# Side-chain swaps in a minibinder against a predicted peroxiredoxin

Target, a predicted peroxiredoxin from Hyphomicrobiales: MHFAISATYGPTDPTRAMLPFIFATSAVQSGDSVTLMLFADAVFTAIEGVGAKLVPVGPPNRYEEIAAHPNVTLMVCKPCVEARGLAASALDKRVKLAGMNEFHAAAKQPDSRVVNF

Starting binder: STLAEQAEARVNRMERRFSPDQLAQQLDAIADVMKAQPPELLPRNAQLFRRLGRHAPPSSRPRVEELAREILRAN

Predicted starting complex, target first:
């Protein structure tokens, strides 16, 4: 099964920012594949060094595990990055700059489900 | 302004929930976000980070000042 996960919360809300990564961990541990797309302020989590430093209240930090996982495609909204003045070179090298069309394509895959954070 | 205001509200809540080490780590994450913003924002971000750090315990103040200087010198 495939999960298309959207995320909108960034580092100023580290618990909500981490929840999509917690879901992704459960998915890949169950043998599923994941597209995780960071929209809006969630793009700040993908700045090099930031995601691994978040301190969520309750859940563990799963950023590094998910960003490195072979069954996960970690995407960052390119217009969102541009609107926030972030250089692509400031982002984690493992992320893919993508648009809504790529997220829509992932959500349309056979046996795919959408989860929004 | 929105990033700094959101960060300030979160630091106030973090003092109730976090150890000093956890708070320092979360402040490091916010500083990295501020360093990555456009160069014209870096002086203001450094000032805002110092304001943010006034909510941190005295043991964190040297780290807050170090991070504010790093923000100012970024890019």
């Amino acid at each position: 099964m495939h999960f298309a996960i959207s995320a909108t919360y960034g580092p100023t809300d580290p618990t909500r920012a981490m929840l999509p990564f917690i879901f992704a961990t459960s998915a890949v541990q169950s043998g599923d594949s994941v597209t995780l797309m960071l929209f809006a302020d969630a793009v700040f989590t993908a700045i090099e060094g930031v995601g691994a430093k978040l301190v969520p209240v309750g859940p563990p930090n799963r950023y590094e595990e998910i960003a490195a996982h072979p069954n996960v495609t970690l995407m960052v909204c390119k217009p969102c990055v541009e609107a926030r003045g972030l250089a692509a070179s400031a982002l984690d090298k493992r992320v893919k700059l993508a648009g809504m069309n790529e997220f829509h394509a992932a959500a349309k895959q056979p046996d795919s489900r959408v989860v929004n954070f | 302004s929105t990033l700094a205001e959101q960060a300030e509200a979160r630091v106030n809540r973090m003092e109730r929930r976090f150890s000093p080490d956890q708070l320092a780590q979360q402040l490091d994450a916010i500083a990295d976000v501020m360093k990555a913003q456009p160069p014209e924002l870096l002086p203001r971000n450094a000032q805002l980070f110092r304001r943010l750090g006034r909510h941190a315990p005295p043991s964190s103040r040297p780290r807050v000042e170090e991070l504010a200087r790093e923000i100012l010198r970024a890019n």

All structures and outcomes here are computed predictions, untested by experiment.

## Arg10Tyr/Phe18Leu/Val33Met

Q: Binder Arg10 (helix 1) hydrogen-bonds to target Thr12 and pairs with Asp13, near the like-charged Arg16. Binder Phe18 (loop) lies on target Val55 and Val57, and binder Val33 (helix 2) on target Pro11, Phe44, Ile47 and Val50. How do these swaps fare?

A: The mutant comes out ahead in the prediction and becomes the current lead. Tyr10 packs on target Thr12 and Pro14 and hydrogen-bonds to Val55's backbone, perhaps offsetting the lost salt bridge. Leu18 only grazes its valines, and Met33 loses target Val50.

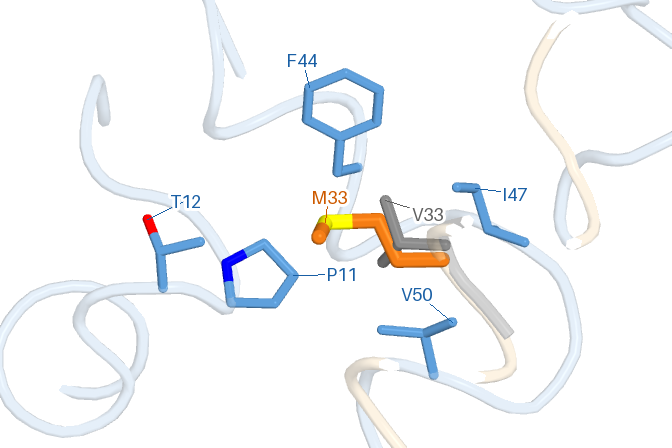
Val33Met beside target Pro11, Phe44, Ile47 and Val50, with the old side chain gray, the new orange and the target blue. In every panel, a dashed line is a polar contact in that particular model; the text counts only contacts that most of the models share.

## Leu3Lys/Tyr10Glu/Gln26Met

Q: Binder Leu3 (helix 1) touches target Thr12 and Phe44, while binder Gln26 (helix 2) hydrogen-bonds to the backbones of target Pro11 and Val55. What if both change along with Tyr10?

A: Predicted binding is far worse, with no reliable placement. Charges on largely nonpolar surface may be costly, and methionine cannot replace glutamine's hydrogen bonds.

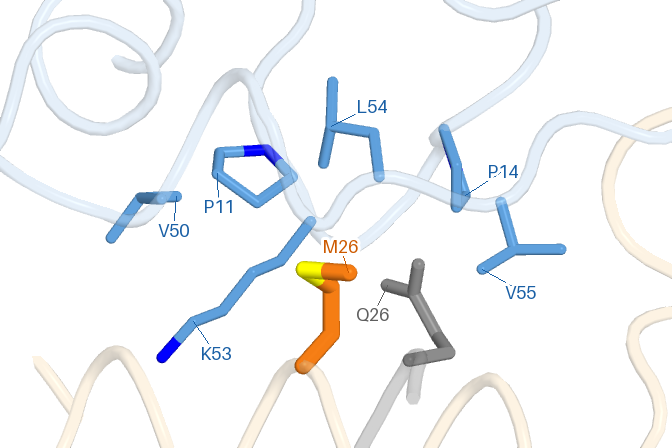
Gln26Met near target Pro11, Pro14 and Val55.

## Tyr10Asn/Ala29Gly

Q: Binder Tyr10 reaches target Val55, and binder Ala29 (helix 2) rests on target Lys53. What do smaller residues do?

A: The mutant comes out behind in the prediction. Asn10 bonds to target Thr12's backbone instead, and Gly29 hardly reaches Lys53. Thinner packing and glycine's low helix propensity may both contribute.

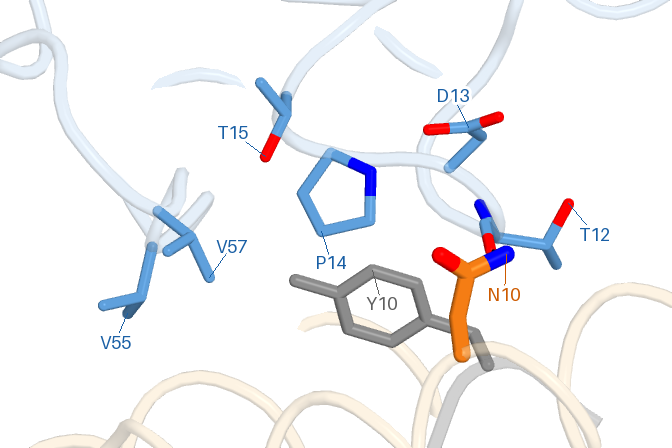
Tyr10Asn near target Thr12, Pro14 and Val55.

## Gln6Asn/Arg17Tyr/Pro38Ala

Q: In binder helix 1, Gln6 hydrogen-bonds to target Thr12 and Arg17 brushes target Val57. The binder's loop residue Pro38 sits on target Gly85. What follows from swapping them?

A: The combination is predicted to be strongly deleterious, leaving the binder's position uncertain. Asparagine may be too short for Gln6's bond, though no swap is isolated.

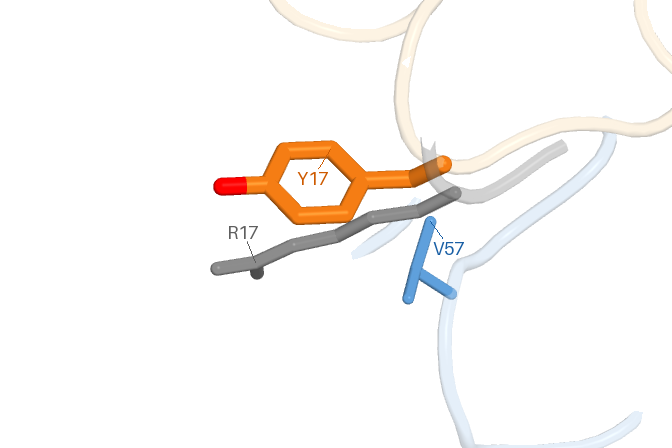
Arg17Tyr, overlaid on the lead's pose, near target Val57.

## Gln22Leu/Gln26Glu

Q: Both binder glutamines, in helix 2, pack on target Val55, and Gln26 also bonds to its backbone. How does this pair fare?

A: It falls far behind in the prediction, without a dependable pose. Glutamate cannot donate hydrogen bonds to backbone carbonyls and may bury a charge.

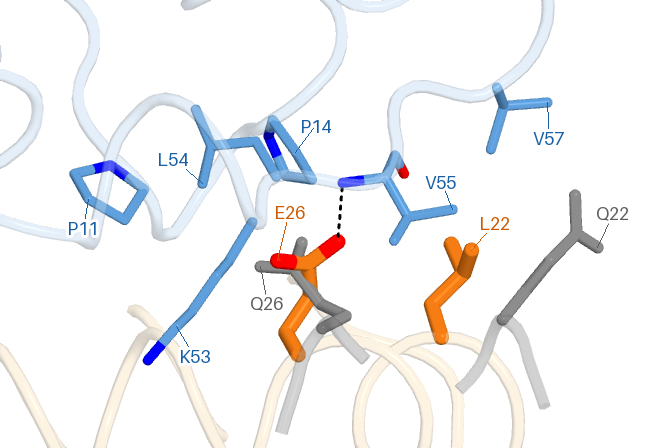
Gln22Leu/Gln26Glu near target Pro11, Pro14, Val55 and Val57.

## Tyr10Val/Gln25Tyr/Gln26Phe

Q: Binder Tyr10, Gln25 (helix 2) and Gln26 all hydrogen-bond to target backbone, Gln25 at Lys53. What happens with more hydrophobic replacements?

A: The mutant is predicted to bind far worse, and no convincing complex emerges. Lost backbone bonds or crowding by the new rings could be responsible.

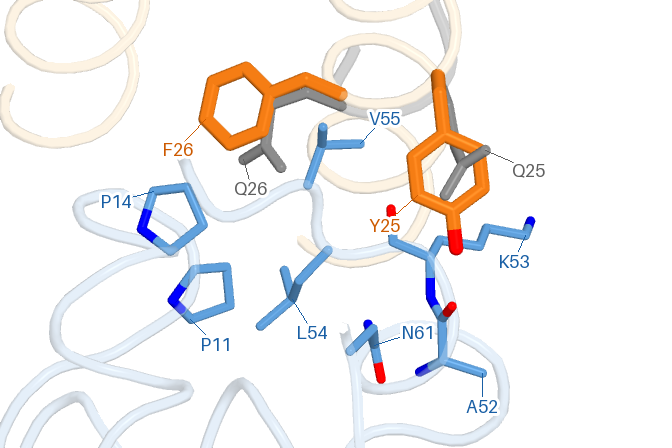
Gln25Tyr/Gln26Phe, overlaid on the lead's pose, near target Lys53 and Val55.

## Ala7Ile/Met33Tyr/Ala36Leu

Q: Binder Ala7 (helix 1) skims target Thr12. Binder Met33 covers target Pro11, Phe44 and Ile47, the last shared with binder Ala36 (helix 2). What does added bulk do?

A: It is predicted to be highly deleterious, and docking becomes unreliable. The larger side chains may overfill a snug interface.

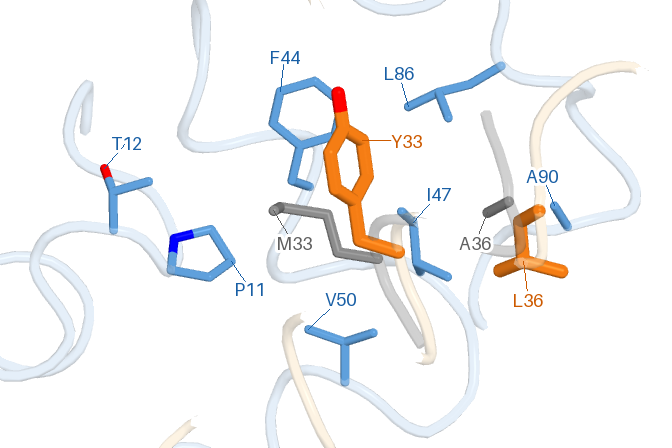
Met33Tyr/Ala36Leu near target Pro11, Phe44 and Ile47.

## Arg13Lys/Arg17Ile

Q: These arginines of binder helix 1 lightly touch target Asp13 and Val57, respectively. What is the effect of swapping them?

A: The change is predicted to be neutral, and the lead stays. Lys13 makes no lasting contact and Ile17 just grazes target Val57, suggesting both positions are peripheral.

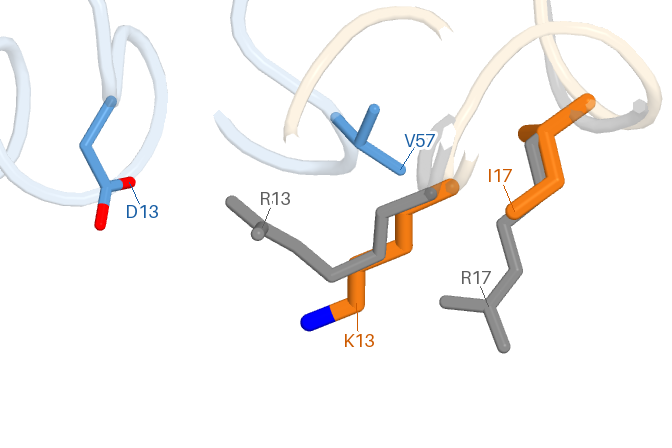
Arg13Lys/Arg17Ile near target Asp13 and Val57.

## Ile30Leu/Asp32Asn

Q: In binder helix 2, Ile30 has no steady partner, while Asp32 forms a salt bridge with target Lys53. How do similar-sized replacements fare?

A: The prediction is about level, so neither is kept. Leu30 packs on target Pro11 and Thr12, and Asn32 bonds to target Gly49's backbone. These gains may balance losing the salt bridge and Tyr10's hydrogen bond.

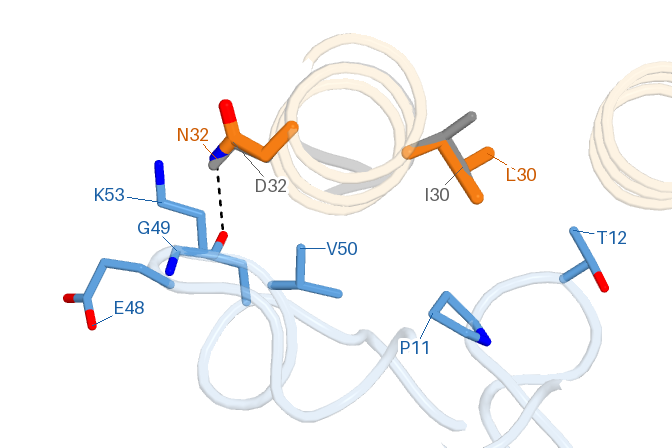
Ile30Leu/Asp32Asn near target Pro11, Thr12, Gly49 and Lys53.

## Tyr10Arg/Gln22Phe/Ala29Tyr

Q: Binder Tyr10 and Gln22 contact target Val55, and binder Ala29 meets target Lys53. What happens when arginine returns alongside two new rings?

A: The mutant lands far behind in the prediction. It docks differently, and none of the new residues holds a steady target contact. Tyrosine may not fit where alanine did.

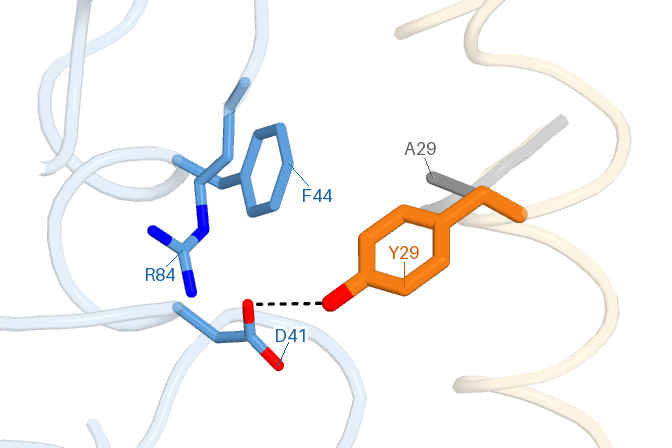
Ala29Tyr, with the binders superimposed, near target Asp41, Phe44 and Arg84.

## Gln25Glu/Asp32Thr/Met33Ser

Q: Binder Gln25 and Asp32 both engage target Lys53, and binder Met33 covers the patch around target Phe44. How does this mutant compare?

A: Predicted binding is much worse. Glu25 lacks the backbone bond, Thr32 touches target Val50, and Ser33 retains only Phe44. Binder Asp28 takes over the salt bridge, but probably cannot make up for the lost packing and hydrogen bonds.

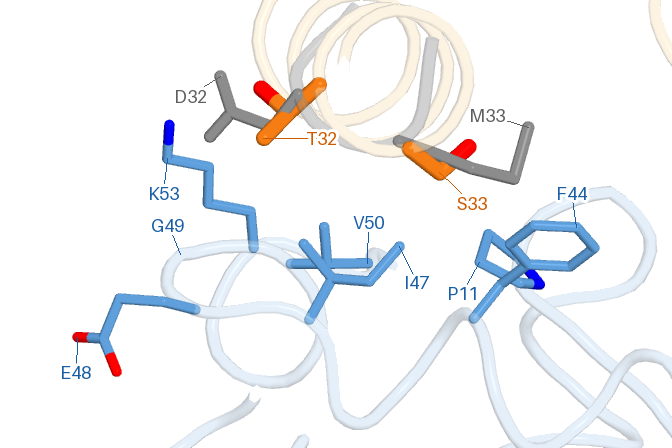
Asp32Thr/Met33Ser near target Phe44, Ile47, Val50 and Lys53.

## Gln25Tyr/Gln26Val/Pro38Tyr

Q: The binder's glutamines bond to target backbone at Lys53, Val55 and Pro11, and binder Pro38 touches target Gly85. What do these swaps bring?

A: They are predicted to be strongly deleterious, with no trustworthy pose. Losing the glutamines' hydrogen bonds is again a plausible cause.

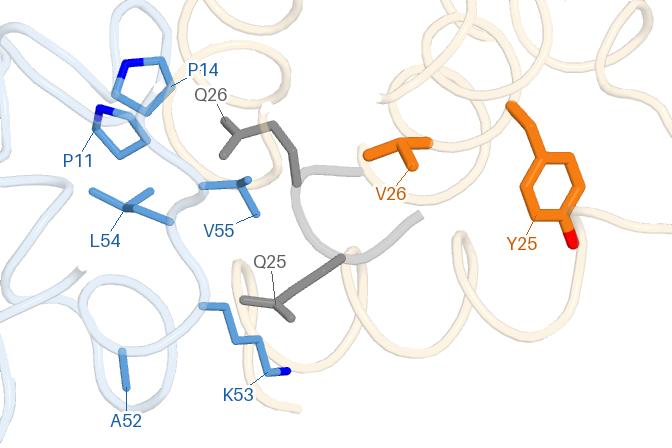
Gln25Tyr/Gln26Val, overlaid on the lead's pose, near target Pro11, Lys53 and Val55.

## Ala7Leu/Pro38Ser/Val64Met

Q: Binder Ala7 skims target Thr12, binder Pro38 meets target Gly85, and binder Val64 (helix 4) has no steady target contact. What is the result?

A: Predicted binding is essentially unchanged, and the lead remains. Leu7 packs on target Thr12, Ser38 forms a backbone hydrogen bond with Gly85, and Met64 stays uninvolved. Losing Tyr10's bond and Leu3's contact with target Phe44 may cancel the gains.

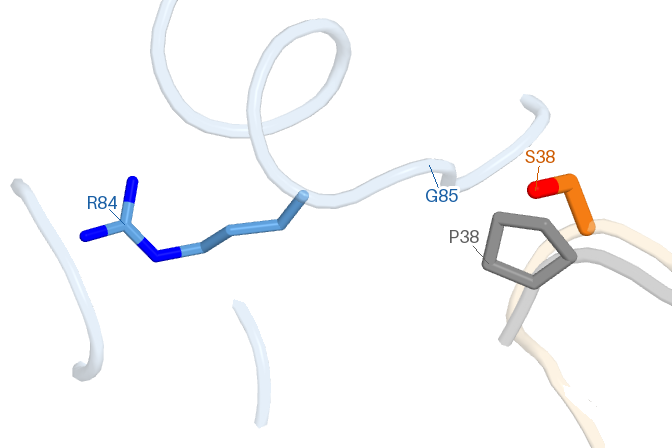
Pro38Ser near target Arg84 and Gly85.

## Leu3Phe/Met33Val

Q: Binder Leu3 lies on target Thr12 and Phe44, and binder Met33 on target Pro11, Phe44 and Ile47. How do a ring and the original valine fare?

A: The mutant comes out far ahead in the prediction and becomes the current lead. Phe3 keeps leucine's partners and Val33 regains target Val50, though Tyr10's hydrogen bond disappears. Better nonpolar fit is a likely reason, but the credit cannot be divided.

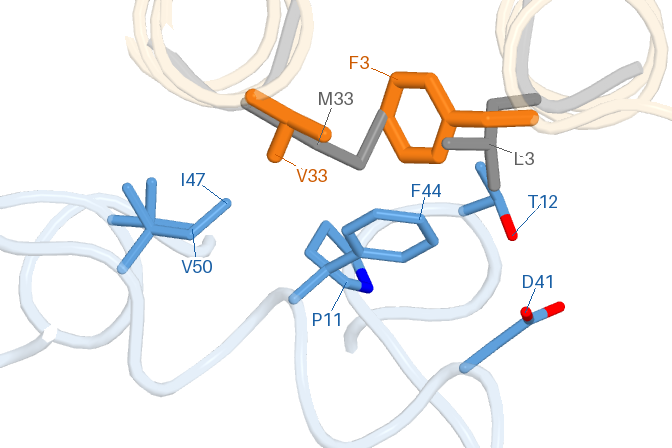
Leu3Phe/Met33Val near target Thr12, Phe44, Ile47 and Val50.

## Tyr10Arg/Arg17Val/Gln26Asn

Q: Binder Tyr10 now packs on target Thr12 and Pro14, Arg17 has no steady partner, and Gln26 bonds to target Pro11 and Val55. What do these swaps do?

A: The mutant is predicted to bind better and takes over as the current lead. The pose shifts: Arg10 packs on target Thr12 and Phe44, Asn26 keeps the Val55 bond, and Val17 stays uninvolved. Binder Phe3 moves onto target Arg84 and Gly85, and binder Gln6 bonds to target Ala83's backbone. This arrangement may outweigh Arg10's proximity to the like-charged Arg84.

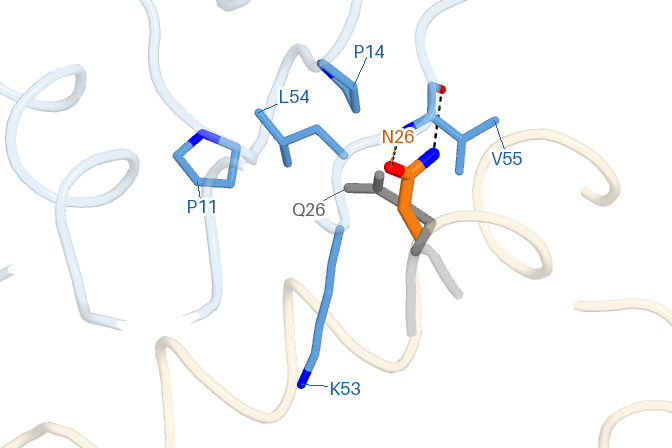
Gln26Asn near target Pro11, Pro14 and Val55.

## Phe3Leu/Arg10Tyr/Ala29Asp

Q: Binder Phe3 covers target Arg84 and Gly85, binder Arg10 lies on target Thr12 and Phe44, and binder Ala29 on target Lys53. How does this mutant fare?

A: It trails far behind in the prediction. Leu3 loses target Gly85, Tyr10 keeps arginine's packing partners, and binder Arg13 gains a salt bridge with target Asp41. Asp29 presses on target Val50 and Lys53 without forming a salt bridge, so an unpaired charge may be partly to blame.

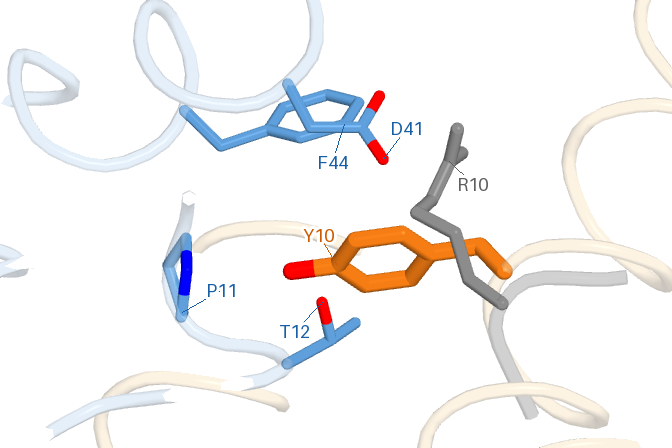
Arg10Tyr near target Thr12, Asp41 and Phe44.

## The resulting design

The best design is the Tyr10Arg/Arg17Val/Gln26Asn mutant: STFAEQAEARVNRMERVLSPDQLAQNLDAIADVMKAQPPELLPRNAQLFRRLGRHAPPSSRPRVEELAREILRAN

It differs from the start by Leu3Phe/Arg17Val/Phe18Leu/Gln26Asn and is predicted to bind far better, with a confidently modelled interface.

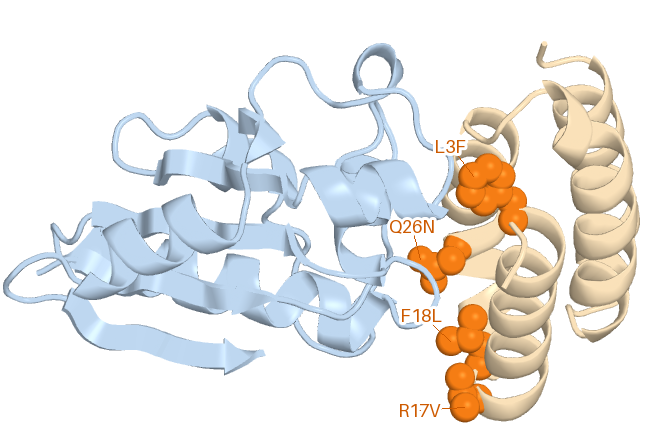
The final complex, with the target pale blue, the binder pale orange and side chains that differ from the start as orange spheres.

## What this target wants from a binder

These inferences rest on combined swaps. The predictions favor a compact nonpolar residue, valine, at binder position 33 against target Pro11, Phe44, Ile47 and Val50, flanked by small alanines at 29 and 36. Position 26 suits an amide, glutamine or asparagine, that bonds to target Val55's backbone. Phenylalanine is favored at 3, and Gln6 adds a backbone bond. Position 10 takes arginine or tyrosine depending on its surroundings. Binder Asp32 pairs with target Lys53, though that bridge appears replaceable, and positions 13 and 17 seem to matter little.

The predictions argue against removing the amide at 26, putting tyrosine or serine at 33, or replacing Ala29 with glycine, a ring or an acid. An extra salt bridge is no guarantee of better predicted binding.